User: Which surface of the target does this minibinder cover? The target is a tyrosine specific protein phosphatases domain-containing protein from Halobacteria.

Target: MPDVHNRESGAGAHRLAPATPDEEYVYGACSPGWHSAADRSYALADWIAVARANDIERVCSLLPGDQSPGDPEVAGYTDAFGEDNVLHAPIPDGRLACPALLKREVLPFLADAVEADERVVVHCLDGMGRTGQVLAAWLAHDRDYAPEEAIEAVEETGRQPREPVREGNASEQELRDLLTVVR

Starting binder: MTGRERRFQELLEELSPEQREQFLALLDRASRGELSDEEYESLERDAEAFFETLGDDELDRVEILVSFADRGADGRYSEALRDIYREYRRRNR

The predicted pose of the binder on its target:
């Protein structure tokens, strides 16, 4: 019998999936409407329904203002999940997160969800680079992964935590240092 | 007000009124597009003077505020103040 708390992998809706196959609480995803031509309100409603079907209780958006103008996704999240269960933690596209944002805002938000026995999703635009980076940080912080192990584990799921390096915006060492600092 | 704007205002309110005024003035200067070398050097000196008045917790808040700052055209993040802050922290480790 399939696990009702896990969606089947592959081309899963909204790229919603746990950080690793063994992760029970912390998920990654793309943003509502990223790969859909459908009406924006339908795409948001579908995203929320899929998150709910996977028992997601909390949402961390990594989108900066230029990727989420007018914040209709944010109002929908607040209505669906509750104001205290939505975190905004913007990371510029193709760039590394700042260490303080991860240490003081994102990682505590994820840890609080896990402590409450609740699932939490982290998303950016396409669910690959910034999302992968944050999921790797989570593994290093709370799951005893060394930084390189965390990066590789997230890459094995198909996400791209090294995107800032590939884009020329950061070095491999800067990425590893970020994960070391947040451990 | 959007959720991001609300969070930005909440973080600003954790600074003193004087600190908020100083931060916002630096951010406005940083958000004017490409800066000449002279403008950048002046901004860097003034930003460093401001950072030197802050404790570790306040510096972390400023770092987070810079992540939220989209005061440039179209709400884009200003990279000048972020870059200045990173260099400051690197030199003062």
């Amino acid at each position: 019998m399939p696990d009702v708390h896990n969606r089947e992998s592959g081309a899963g809706a909204h790229r919603l999936a746990p950080a690793t196959p063994d992760e029970e609480y912390v998920y990654g995803a793309c943003s509502p409407g990223w790969h859909s031509a459908a009406d924006r309100s339908y795409a948001l409603a579908d995203w929320i329904a899929v998150a709910r079907a996977n028992d997601i209780e909390r949402v961390c958006s990594l989108l900066p203002g230029d990727q989420s103008p007018g914040d209709p996704e944010v109002a929908g999240y607040t209505d669906a999940f509750g104001e205290d269960n939505v975190l905004h933690a913007p990371i510029p596209d193709g760039r590394l997160a700042c260490p303080a944002l991860l240490k003081r805002e994102v990682l505590p938000f994820l840890a609080d969800a896990v402590e409450a026995d609740e699932r939490v999703v982290v998303h950016c635009l396409d669910g690959m680079g910034r999302t992968g980076q944050v999921l790797a940080a989570w593994l290093a912080h709370d799951r005893d992964y060394a930084p390189e192990e965390a990066i590789e584990a997230v890459e094995e799921t198909g996400r791209q935590p090294r995107e800032p390096v590939r884009e020329g915006n950061a070095s491999e060492q800067e990425l590893r240092d970020l994960l070391t600092v947040v451990r | 007000m959007t959720g991001r704007e609300r969070r930005f205002q909440e973080l600003l309110e954790e600074l003193s009124p004087e600190q908020r005024e100083q931060f916002l003035a630096l951010l406005d200067r940083a958000s004017r597009g490409e800066l000449s070398d002279e403008e950048y050097e002046s901004l860097e000196r003034d930003a460093e003077a401001f950072f030197e008045t802050l404790g570790d917790d306040e510096l972390d808040r400023v770092e987070i505020l810079v992540s939220f700052a989209d005061r440039g055209a179209d709400g884009r993040y200003s990279e000048a103040l972020r870059d200045i802050y990173r260099e400051y922290r690197r030199r003062n480790r």

Advisor: It covers the target's strand residue H88, nearby P90 and C98, and a helix bearing A100, L101, R104 and E105, and reaches acidic D71 and E83. Binder helices 1 and 4 supply most contacts. All structures, and all judgments of how a change affects binding, are computed rather than measured. Each round alters the template, the best design so far.

User: Would R4H/R7Y be considered an affinity-maturing change?

Advisor: No, predicted affinity erodes sharply. In helix 1, binder R4 and R7 form salt bridges with target D71 and E105. The variant cannot be placed reliably, plausibly because neither replacement offers a full positive charge.

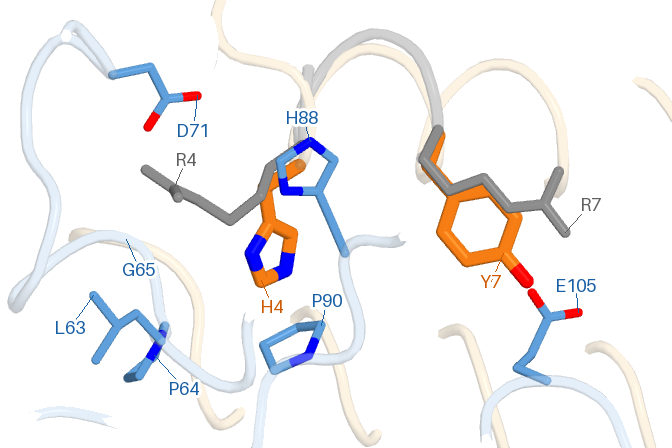
R4H/R7Y overlaid near target D71, H88 and E105, with old side chains gray, new ones orange and target residues blue. The close-ups each come from a single predicted structure, whose polar contacts are dashed; the text goes by what most predictions agree on, which may be fewer bonds.

User: Tighter or looser binding after E63D/F68M?

Advisor: Much looser, by prediction. In helix 4, binder E63 hydrogen-bonds to target A100's backbone, while F68 rests against target H88 and P90. No dependable pose emerges; the shorter acid, the missing ring or both could be responsible.

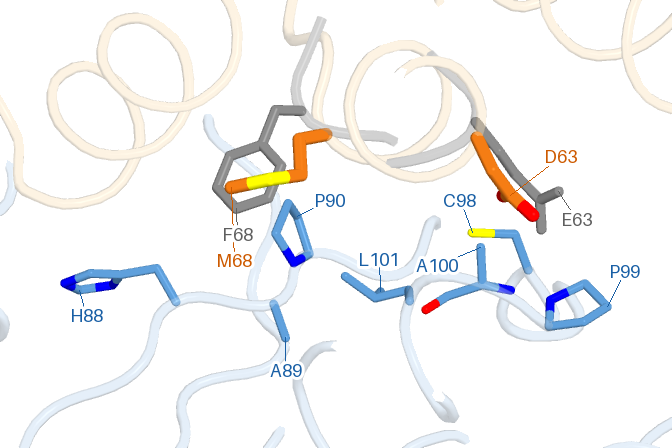
E63D/F68M overlaid near target H88, P90, C98 and A100.

User: Does Y77F confer improved recognition of the target?

Advisor: No, predicted recognition worsens. This binder loop residue has no consistent target contact, yet removing its hydroxyl leaves the pose uncertain. The contacts don't explain why.

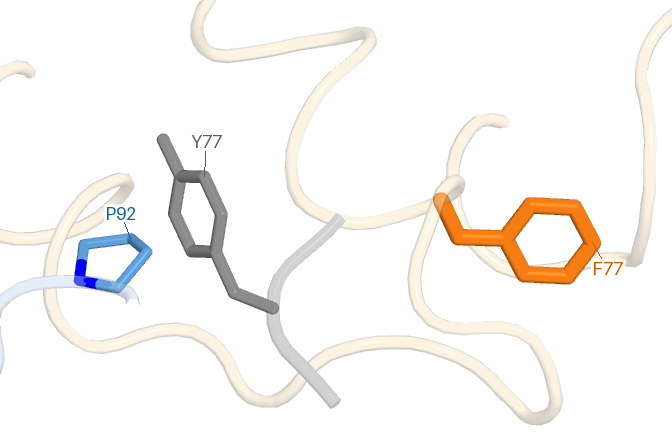
Y77F overlaid near target P92.

User: Is R82Y harmful or helpful?

Advisor: Very helpful, the predictions suggest. Binder R82, in helix 5, only grazes target P92 and R95. Tyrosine packs against both and C98, and hydrogen-bonds to the target backbone at L96 and C98, so a ring with a polar tip seems to suit this loop. Binder D83 also gains a salt bridge with target R95. This becomes the template.

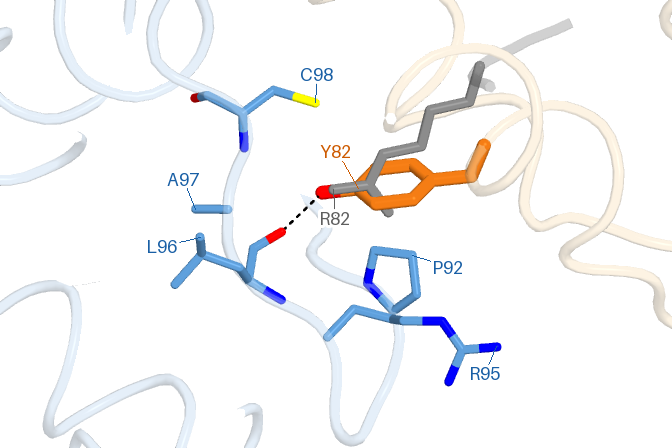
R82Y beside target P92, R95, L96 and C98.

User: Categorise S67F: affinity-enhancing, affinity-reducing or affinity-neutral.

Advisor: Strongly affinity-reducing, as modelled. Binder S67, in helix 4, touches target L101. Phenylalanine also reaches target I91, P92, A97 and C98, but the binder shifts and its Y82 loses packing against target P92 and R95. The bulk probably displaces better contacts.

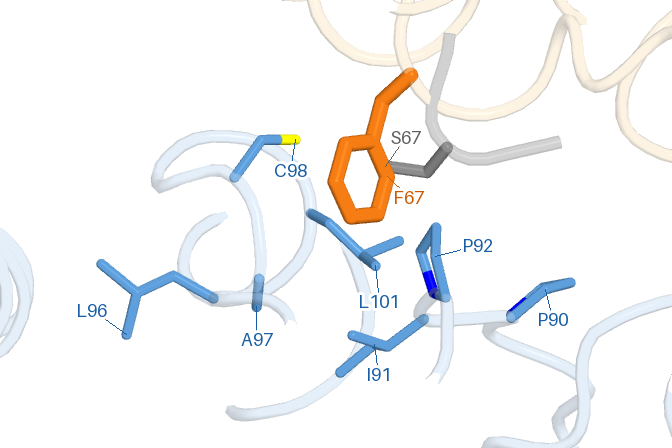
S67F among target I91, P92, A97, C98 and L101.

User: Could D83R weaken the interaction?

Advisor: Yes, it is expected to weaken it greatly. The salt bridge from binder helix 5 to target R95 gives way to neighbouring positive charges, which presumably repel. Binder Y82 also loses its hydrogen bond to target C98.

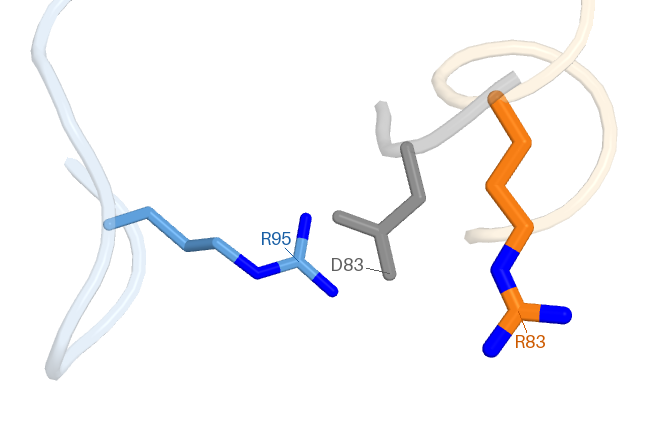
D83R beside target R95.

User: Would Y77F/Y82E mature affinity?

Advisor: No, computed affinity falls steeply. Binder position 77 loses light contact with target D66 and P92, and E82 keeps none of tyrosine's packing or hydrogen bonds. Losing Y82 probably matters, though Y77F alone is also unfavorable on the earlier template.

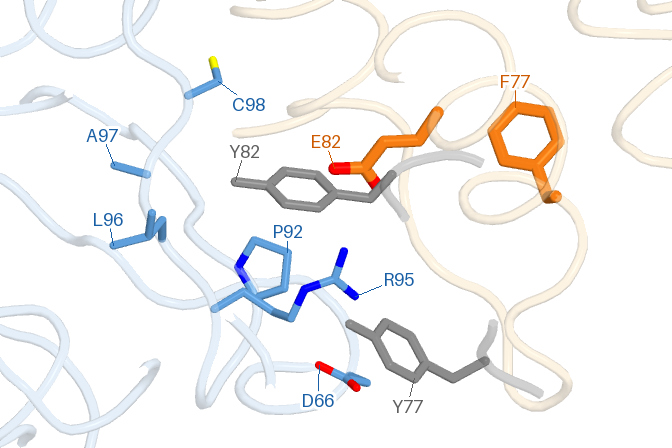
Y77F/Y82E near target D66, P92, R95 and C98.

User: Is binding tighter or looser with G3R/R61Q?

Advisor: Tighter, by prediction. In helix 1, binder G3 only brushes target V74, whereas arginine meets target L87 and F109 and hydrogen-bonds to D84's backbone. In helix 4, R61Q removes a positive charge near target R104. Added contact or relieved repulsion could explain the gain, and both changes enter the template.

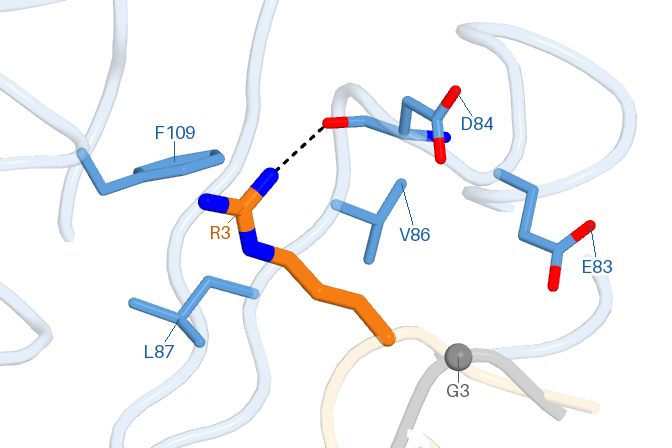
G3R near target D84, L87 and F109, with the old binder superimposed.

User: Does D70N improve recognition?

Advisor: No, modelled recognition worsens. Binder loop residue D70 skims target P64, G65 and P90. Asparagine settles against P90, but binder R4 loses its salt bridge with target D71, which may outweigh that packing.

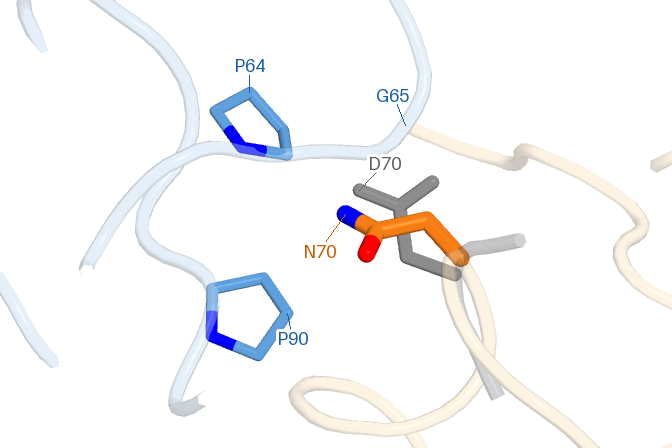
D70N beside target P64, G65 and P90.

User: Harmful or helpful: R7H/Y82L?

Advisor: Very harmful, according to the predictions. Binder H7 hydrogen-bonds to target E105 in place of a salt bridge, and binder L82 keeps target P92 but loses C98. Either change could account for the decline.

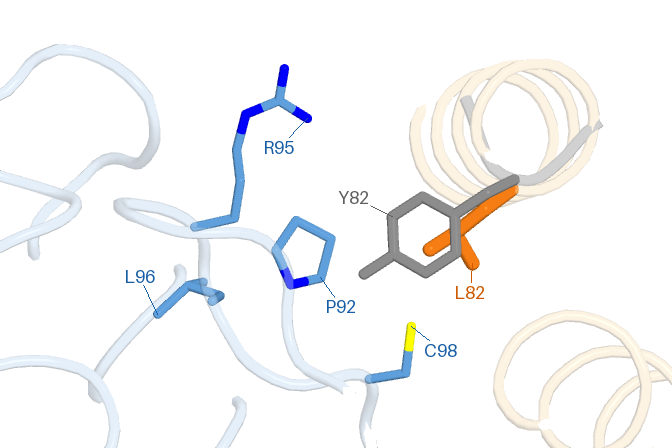
Y82L beside target P92, R95, L96 and C98.

User: Is F68E affinity-enhancing, affinity-reducing or affinity-neutral?

Advisor: Markedly affinity-reducing, as computed. Binder F68 now lies against target A89, L101 and E105, and with glutamate no reliable pose appears. An acid is probably unwelcome between nonpolar residues and another acid.

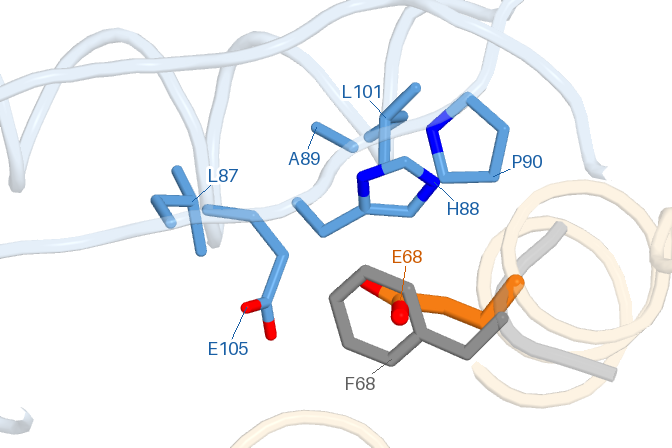
F68E near target A89, L101 and E105.

User: Could I64M/F68V weaken the interaction?

Advisor: Yes, a large weakening is predicted. In helix 4, binder M64 keeps isoleucine's partners, but V68 scarcely reaches target P90 and L101. Binder R3 also leaves target D84, L87 and F109 for E83. The lost ring is a likely cause, though it isn't isolated here.

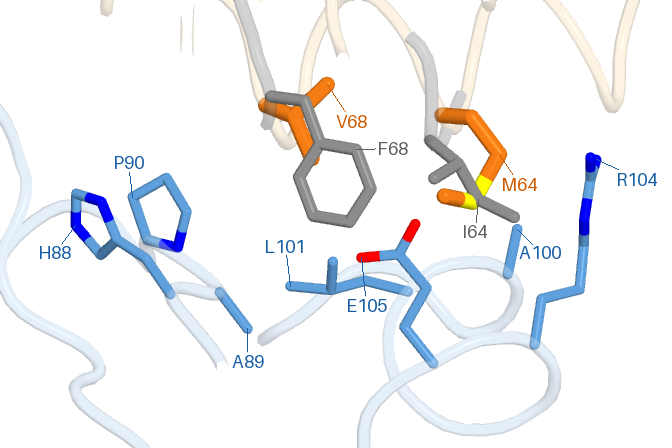
I64M/F68V near target P90, A100, L101, R104 and E105.

User: Would R3M/R86M count as affinity-maturing?

Advisor: Yes, predicted affinity rises. Binder M3 lies against target V74, V86, L87 and H88, giving up arginine's hydrogen bond. In helix 5, binder M86 trades a hydrogen bond to target L96's backbone for packing against that residue, and keeps target C98. Flexible nonpolar side chains plausibly suit these largely hydrophobic patches, though their contributions can't be separated. Both join the template.

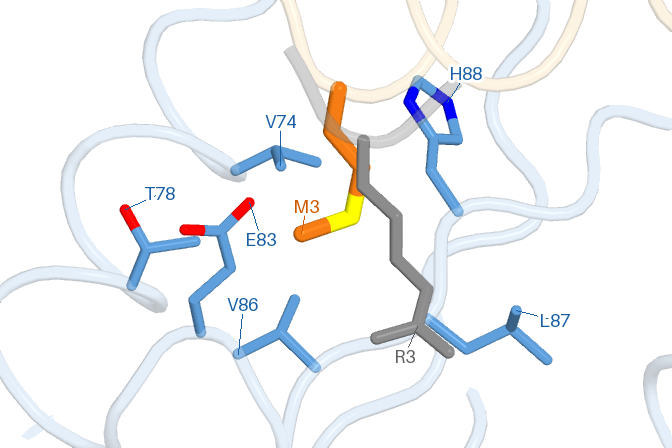
R3M near target V74, V86, L87 and H88, with the old binder superimposed.

User: Tighter or looser after L11G?

Advisor: Far looser, as modelled. Neither residue consistently touches the target from this helix 1 position, yet binder I64, S67 and Y85 lose contact with target R104, L101 and C98, respectively. Glycine may destabilize the helix or the packing that supports the interface.

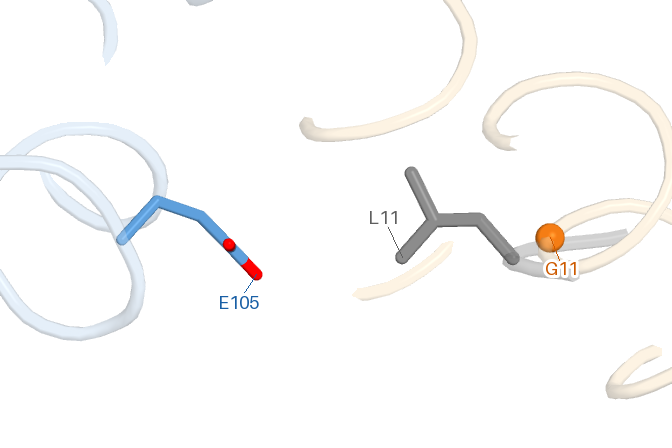
L11G with target E105.

User: Does E63P/V66R confer better recognition?

Advisor: No, predicted recognition declines. In helix 4, binder P63 keeps target C98 but loses the hydrogen bond to target A100, while position 66 stays peripheral. The binder shifts, and its M3 leaves target V74, V86 and L87. Proline may distort the helix, though arginine could contribute.

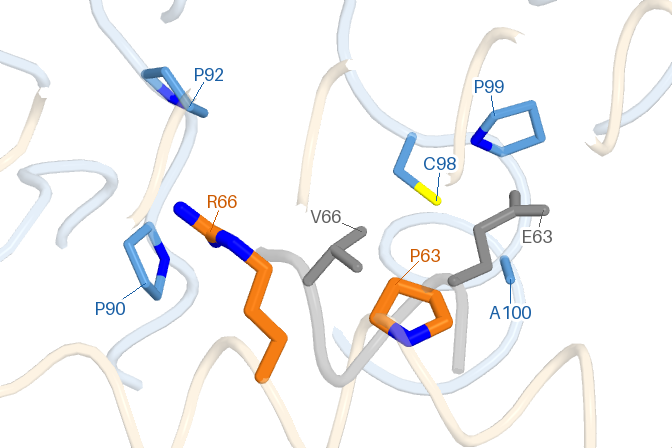
E63P/V66R near target P90, P92, C98 and A100.

User: Which design is best overall?

Advisor: The template carrying G3M/R61Q/R82Y/R86M relative to the start, with much better predicted binding: MTMRERRFQELLEELSPEQREQFLALLDRASRGELSDEEYESLERDAEAFFETLGDDELDQVEILVSFADRGADGRYSEALYDIYMEYRRRNR

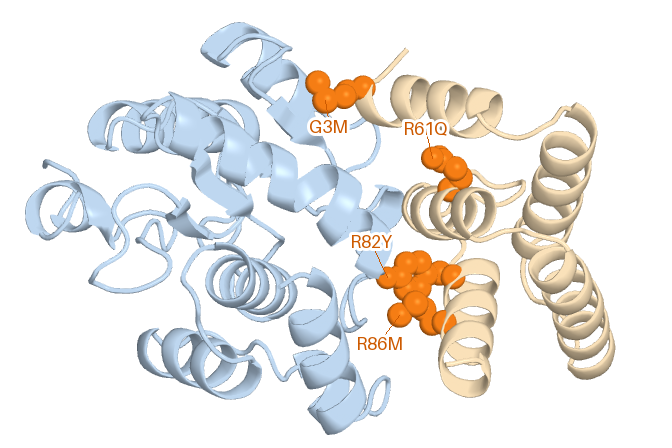
The final complex, with the target pale blue, the binder pale orange and side chains differing from the start as orange spheres.

User: What does this target want from a binder?

Advisor: The predictions favor nonpolar packing bordered by complementary charges. The clearest preference is tyrosine at binder position 82, meeting the target loop from P92 to C98. In helix 4, they favor aromatic F68 against target H88 and P90, nonpolar I64 and small S67 against target L101, and E63 reaching target A100's backbone. Binder M3, M86 and neutral Q61 are favored too, on evidence from paired changes.

Around these, binder R4, R7 and D83 complement target D71, E105 and R95. The predictions disfavor disrupting those pairs, a bulky ring at binder position 67, losing the rings at 68 or 82, and the helix-breaking changes tried at 11 and 63. They also favor keeping binder D70 and Y77, despite their modest contacts.